Student: The target is a probable Fe(2+)-trafficking protein from Gammaproteobacteria.

Target sequence: MSKIFCKKYQTELDALNIAPVPGEKGQYIKDNYSAKAWSDWLDLQTMLINENQLDLSNKENRKWLNDQMEKYLNNSDYQKPSGYIPQ

Starting nanobody, numbered sequentially along the chain: QVQLVETGGGLVQAGGSLRLSCAASGNISSLFTMGWYRQAPGKQRELVAAILNNGSTRYADSVQGRFTISRDNAKNAVYLQMNSLTPEDTAVYFCNALRYTFNVDDDDDLYWGQGTQVTVSS

The predicted pose of the binder on its target:
């Protein structure tokens, strides 16, 4: 497994093997964040969807989730669901 | 492009069961969520059940305990087992798929089937 300096956790961690989403955004995530940071985001995303009962056919709900992802990755103020334990 | 094809709709008596199937084809390399929505005459379309690619499920309150969504990632298919049906479950049921959540300005990641009629007689 190759290693990368993860911008989220500010330490060297295992890299993602492939870009997790297509396009420039996916390549940016792969180049700057660890597999752990992405896996932890996916767990958080599931909790956010469930706690807020989000209908994902709704564009505004997807926009809100994308905003939470950006805040999470940048260690800004994102919504923390009940029972969420930040690493 | 993703194509969604529903099967399994039909007429059933109250108390009965149906199993809906939806197969995805086309550019299906990664689907984040699949699910079922329904629309009864004169009503707005509503979420019935959704399943994420990690297996997490979510149900409308009105179907909790009666309906079960499942997903076969190898076949890119989603299923809805509907038990204890009542006439209030009568609707057109639509399969839905979403590839990614982040492309909010482009609906190319959100797909709908053509719908399958479910009719529950008393």

Tutor: All structures and binding outcomes here are computed, and none has been tested experimentally.

Student: What does Leu98Val+Phe102Trp+Asp107Gly do in the binder's CDR3?

Tutor: Predicted binding is about unchanged, so the starting design remains the reference, the best so far. Trp102 gives up the target's Val21 but keeps Lys25 and reaches Ile29, Met69 and Glu70. The shorter Val98 only grazes target Leu56 and Arg62, and Gly107 loses the salt bridges to Lys59 and Arg62, although binder Asp105 now pairs with Lys59. Gains and losses may cancel.

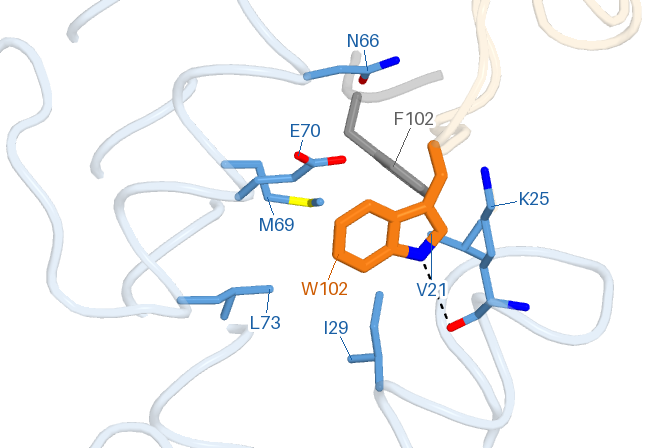
Phe102Trp near target Val21, Lys25, Ile29 and Met69, with the old side chain gray and overlaid on the new pose, the new one orange and target residues blue. Throughout, dashed lines are the polar contacts of just the one model drawn; some don't hold up in repeat predictions, and the text doesn't count them.

Student: And Leu52Ser+Arg58Gly+Leu98Gln?

Tutor: It is predicted to impair binding severely. In the reference's CDR2, Leu52 rests against target Thr46, and Arg58 hydrogen-bonds to the backbone of Gln53 and Leu54. Serine and glycine remove most of that reach, while glutamine makes position 98 polar. No reliable binding arrangement emerges, so any explanation rests on the old contacts.

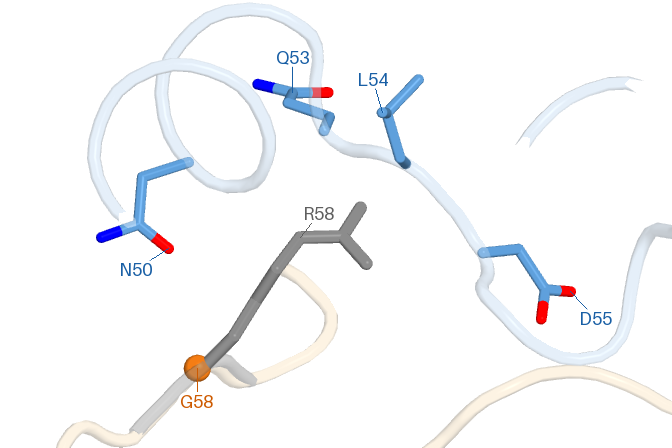
Arg58Gly overlaid on the reference pose, near target Gln53 and Leu54.

Student: How about Ser56Arg+Arg58Phe+Leu98Ala?

Tutor: Again the prediction is a large loss of binding, with no dependable placement. Binder Ser56 hydrogen-bonds to target Asn50, where arginine may be too long. Phenylalanine cannot supply Arg58's hydrogen bonds, and alanine removes most of Leu98's nonpolar surface. Any of these could contribute.

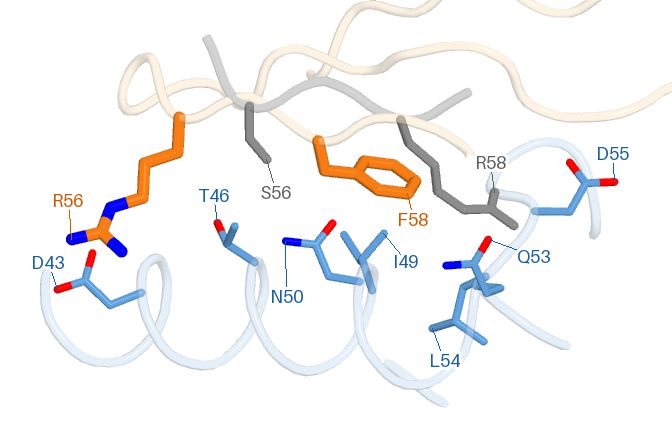
Arg58Phe and Ser56Arg near target Asn50, Gln53 and Leu54.

Student: What happens with Leu52Glu+Phe102Ser+Asp105Trp?

Tutor: This candidate is expected to impair binding sharply, and its position on the target is uncertain. Glutamate brings a charge to the contact with target Thr46, and serine removes the ring lying against Val21 and Lys25. Tryptophan replaces an aspartate that only brushes Lys59. Lost nonpolar contact is a plausible cause.

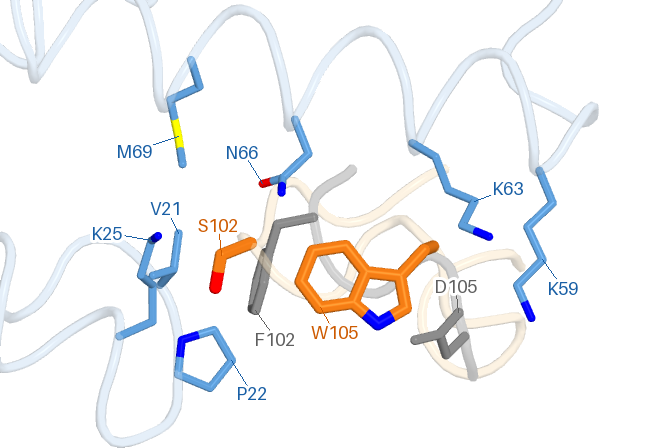
Phe102Ser and Asp105Trp with target Val21, Lys25 and Lys59.

Student: What about Phe32Val+Thr101Ser+Leu110Ile?

Tutor: Predicted binding is impaired, and the complex is poorly defined. Phe32, in CDR1, spans the target's Gln45, Ile49 and Leu56, a patch valine may be too small to cover. Serine keeps the hydroxyl that Thr101 offers Gln45, and isoleucine reshapes the contact with Ser57. Even chemically modest changes can add up.

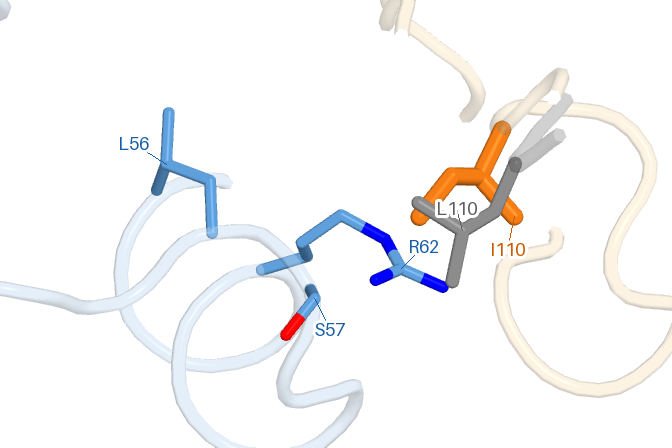
Leu110Ile near target Leu56, Ser57 and Arg62.

Student: How does Arg58Ser+Leu98Met+Thr101Gln fare?

Tutor: It is predicted to impair binding. Serine may fall short of the target backbone that Arg58 reaches. Methionine is more flexible than Leu98, and glutamine moves the polar group that meets target Gln45 farther out. Without a trustworthy pose, these remain guesses.

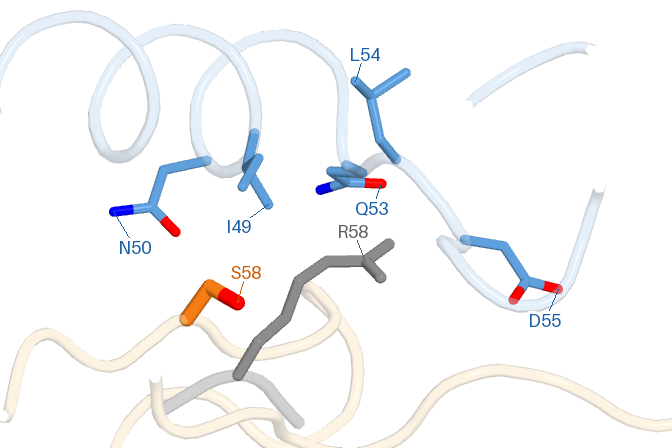
Arg58Ser near target Asn50, Gln53 and Leu54.

Student: And Asn54Ser+Ser56Asn+Val104Phe?

Tutor: The prediction is impaired binding, with no settled pose. Binder Asn54 and Ser56 hydrogen-bond to Thr46 and Asn50, a turn apart on a target helix. Swapping them preserves polarity but may spoil the distances. Phenylalanine could also crowd target Arg62 and Lys63, where Val104 sits.

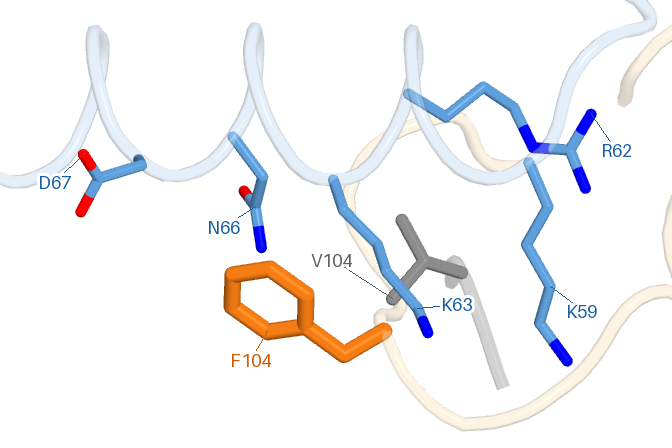
Val104Phe beside target Arg62, Lys63 and Asn66.

Student: What comes of Tyr100Trp+Phe102Ile+Leu110Lys?

Tutor: These substitutions are expected to impair binding too. Tyr100 lies against target Val21 and Pro22, and Phe102 against Val21 and Lys25, so this part of CDR3 is substantially reshaped. Lysine adds a charge by target Ser57. The modelled arrangement is too uncertain to show which matters.

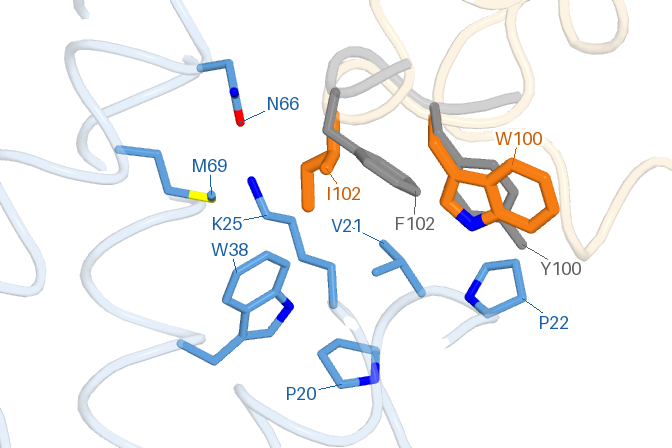
Phe102Ile and Tyr100Trp near target Val21, Pro22 and Lys25.

Student: What does Arg58Gln do?

Tutor: It is predicted to improve binding, and this candidate becomes the reference. Glutamine keeps the hydrogen bond to target Leu54's backbone while dropping the contacts with Gln53. The binder's framework Leu47 also comes against target Asp55. A shorter, neutral donor may let the surfaces settle together, and the arginine's charge is evidently dispensable.

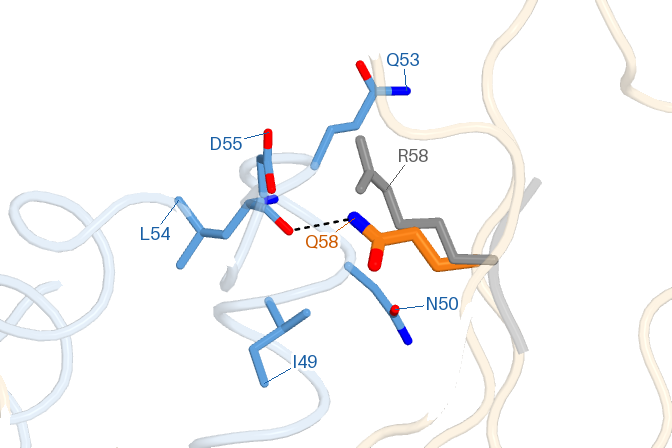
Arg58Gln with target Gln53, Leu54 and Asp55.

Student: How about Phe102Glu+Asn103Val+Asp109Tyr?

Tutor: Predicted binding improves, and all three are carried into the new reference. Phe102 was touching target Val21 and Pro22. Glu102 lies against Val21, Trp38 and Met69, and its backbone hydrogen-bonds to Asn66. Val103 and Tyr109 both meet Pro22, where their predecessors had no stable contact. Binder Asp108 gains a salt bridge to Arg62 as Asp107 loses its bridge to Lys59. Covering the nonpolar proline ring may help, but no substitution can be credited individually.

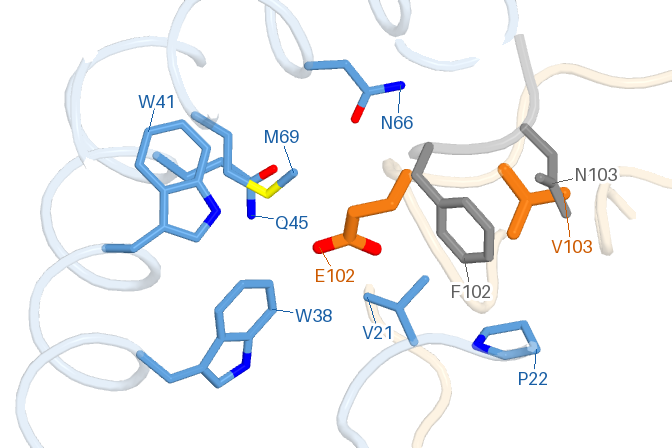
Phe102Glu and Asn103Val near target Val21, Pro22, Trp38 and Met69.

Student: And Asn54Tyr+Leu98Lys+Asp108Gly?

Tutor: That is predicted to impair binding heavily, leaving no credible pose. Lysine puts a positive charge where Leu98 meets target Leu56 and Arg62, while glycine removes Asp108's salt bridge to that same arginine. Repulsion is plausible. Tyrosine also adds bulk where Asn54 now only skims Thr46.

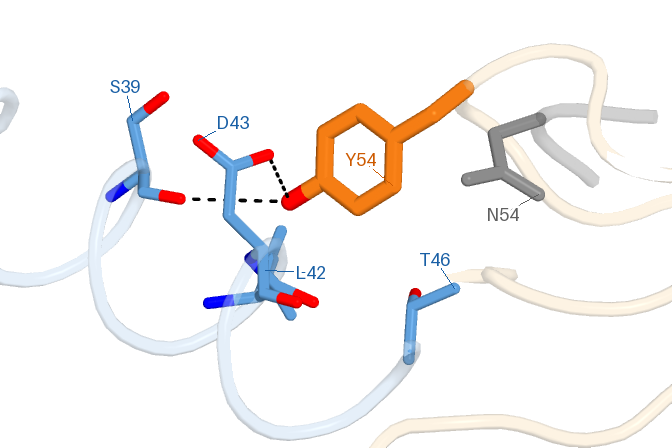
Asn54Tyr near target Leu42, Asp43 and Thr46.

Student: What happens with Phe32His+Ser56Gly+Tyr100His?

Tutor: A large loss of binding is predicted, without a well-defined complex. Phe32 covers target Ile49 and Leu56, and Tyr100 covers Pro22. Smaller, more polar histidines may suit these hydrophobic surfaces poorly. Ser56 has only slight contact with Thr46 and Asn50 here, though glycine could loosen CDR2.

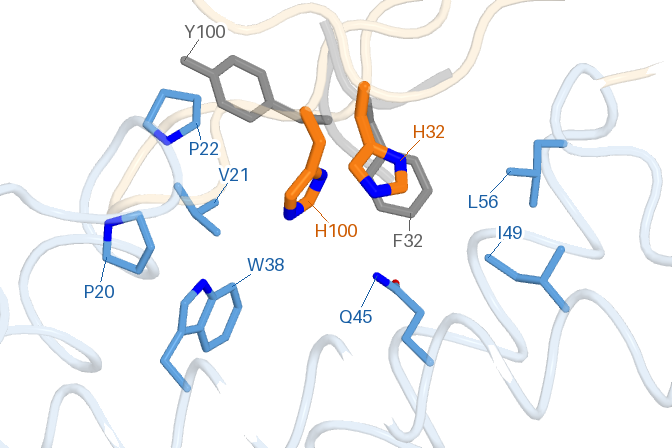
Tyr100His and Phe32His overlaid on the reference pose, near target Pro22, Ile49 and Leu56.

Student: What about Leu52Tyr?

Tutor: By itself it is predicted to impair binding severely. Leu52 nestles against target Thr46, and with tyrosine the binder finds no convincing placement. The ring may be too large or too polar. Since the earlier serine and glutamate also appear in losing candidates, I infer that both size and nonpolar character matter here.

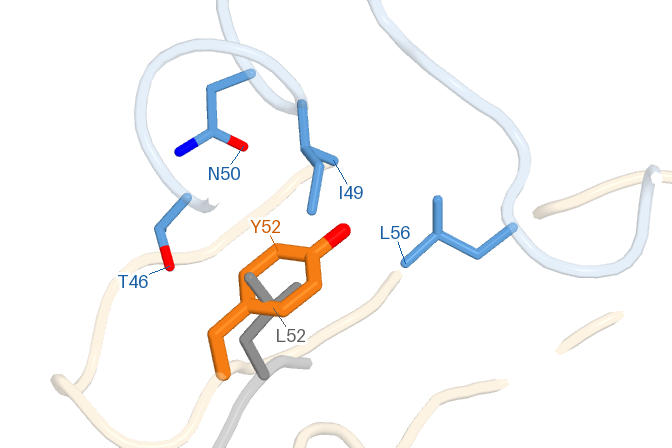
Leu52Tyr beside target Thr46, Ile49 and Asn50.

Student: How does Phe32Val+Leu98Tyr+Tyr109Asp fare?

Tutor: It is expected to impair binding, and the binder shifts. Val32 makes only glancing contact with the target patch that Phe32 covered. Tyr98 keeps Leu56 and Arg62 and adds a hydrogen bond to Asn66, while Asp109 leaves Pro22 for a salt bridge with Arg62. Binder Tyr100 also leaves Pro22, for Trp38 and Trp41. The new bonds apparently do not make up for the lost hydrophobic cover.

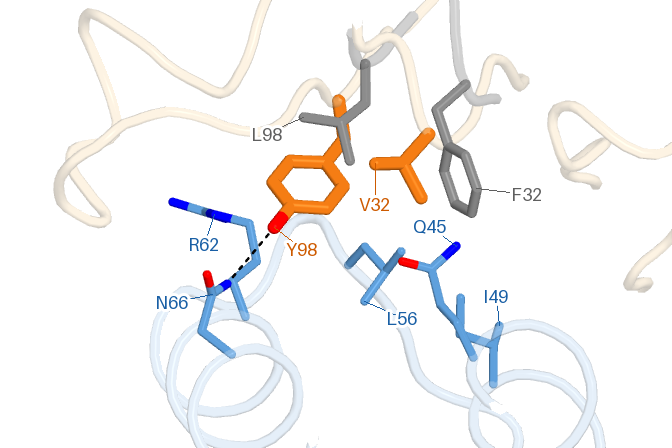
Leu98Tyr and Phe32Val with target Ile49, Leu56, Arg62 and Asn66.

Student: And Thr33Leu+Ser56Val+Leu98Tyr?

Tutor: Predicted binding is strongly impaired, and the pose is unresolved. Binder Thr33 lies at the edge of target Leu56, which Leu98 also touches, so enlarging both could crowd it. Valine removes the hydroxyl near Thr46 and Asn50. Tyr98 is accommodated in the previous candidate, so it may not be the whole cause.

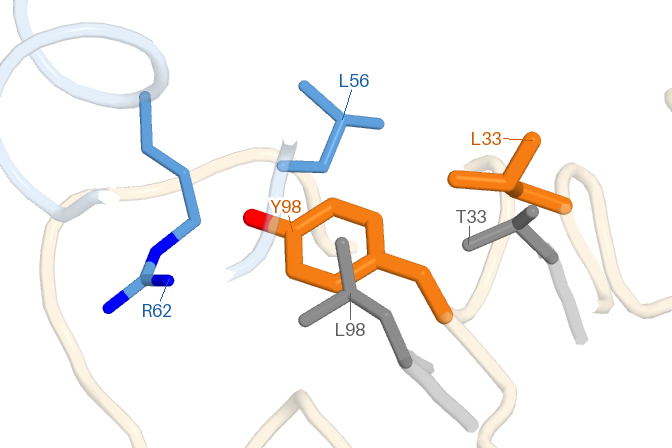
Leu98Tyr and Thr33Leu near target Leu56 and Arg62.

Student: What does Gln58Asn do?

Tutor: It leaves predicted binding about the same, so the reference keeps glutamine. The shorter amide exchanges the hydrogen bond to target Leu54's backbone for one to Asn50, apparently an even trade.

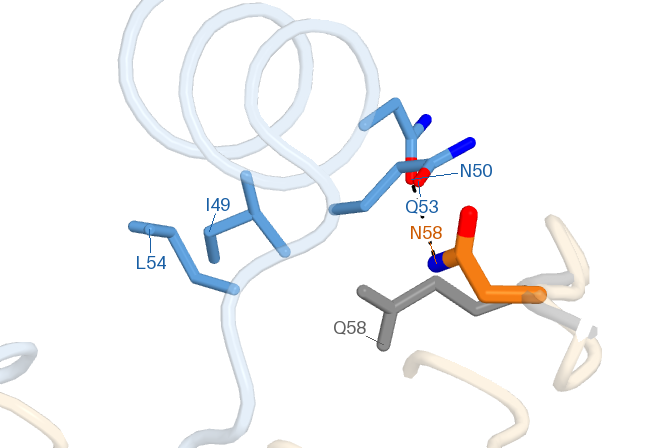
Gln58Asn near target Asn50 and Leu54.

Student: What about Gln58Asn+Thr101Pro+Asp108Glu?

Tutor: This combination is predicted to improve binding and becomes the reference. Asn58 again bonds to target Asn50. Pro101 gives up the hydrogen bond to Gln45, and Glu108 no longer holds Lys59 or Arg62. Elsewhere, binder Leu52 gains target Ile49, and binder Asp61 and the backbone of Tyr59 hydrogen-bond to Gln53. As Asn58 alone is neutral, the gain seems to need at least one of the other substitutions. Proline may stiffen CDR3, but the local contacts do not explain the result.

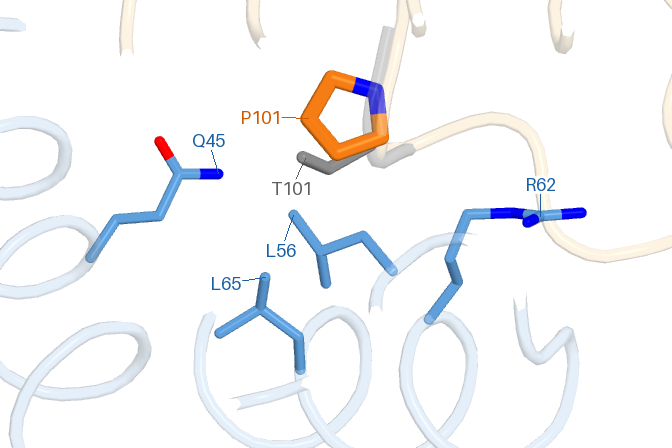
Thr101Pro near target Gln45 and Arg62.

Student: And Leu52Gln+Pro101Phe+Val103Lys?

Tutor: It is predicted to impair binding greatly. Gln52 hydrogen-bonds to target Thr46 but loses Ile49, and Lys103 loses both Pro22 and a backbone hydrogen bond to Arg62. Phe101 does lie against Arg62 and Asn66, yet binder Asn58, Tyr59 and Glu102 all lose hydrogen bonds. Replacing two nonpolar contacts with polar side chains may unsettle the wider interface.

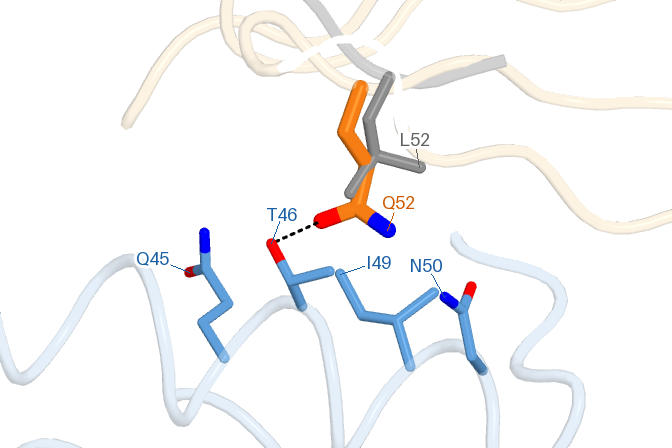
Leu52Gln beside target Thr46, Ile49 and Asn50.

Student: Which design is best overall?

Tutor: The one carrying Arg58Asn+Thr101Pro+Phe102Glu+Asn103Val+Asp108Glu+Asp109Tyr relative to the start. It is predicted to improve binding greatly, with a confidently modelled interface.

Its sequence is: QVQLVETGGGLVQAGGSLRLSCAASGNISSLFTMGWYRQAPGKQRELVAAILNNGSTNYADSVQGRFTISRDNAKNAVYLQMNSLTPEDTAVYFCNALRYPEVVDDDEYLYWGQGTQVTVSS

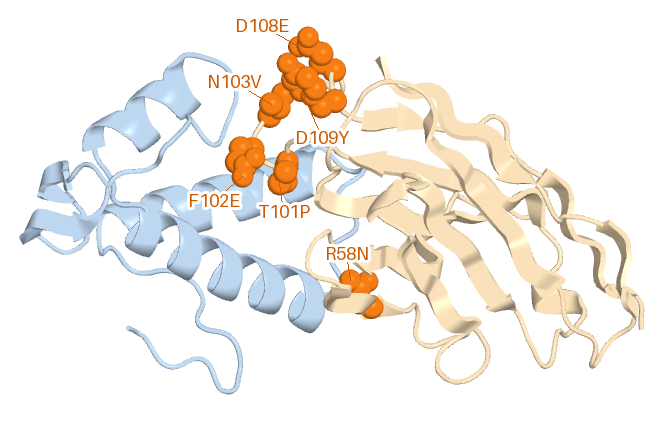
The final complex, with the target pale blue, the binder pale orange and the side chains that differ from the start as orange spheres.

Student: What does this target want from a binder?

Tutor: The predictions favor nonpolar cover of the target's Thr46, Ile49 and Leu56, supplied by binder Phe32, Leu52 and Leu98. Leu98 also lies against Arg62, and valine there is tolerated in one combination. The target's Val21 and Pro22 form another patch, with binder Tyr100, Val103 and Tyr109 around the proline and Glu102 against Val21 and Trp38. Position 102 need not be aromatic.

Around these patches, they favor short polar side chains in CDR2: Asn54 for target Thr46, Ser56 for Asn50, and a neutral amide, asparagine or glutamine, at 58. In CDR3, Val104 rests against target Arg62, Lys63 and Asn66, and acidic Asp107 pairs with Arg62. The framework takes part too, with Tyr37, Leu47 and Trp112 meeting target Asp55 or Ser57, and Asp61 bonding to Gln53.

The clearest thing to avoid is tyrosine at binder position 52. Less certainly, because the substitutions come in groups, the predictions disfavor polar residues there, smaller ones at 32, lysine at 98 or 103, and trading hydrophobic cover for an extra hydrogen bond or salt bridge.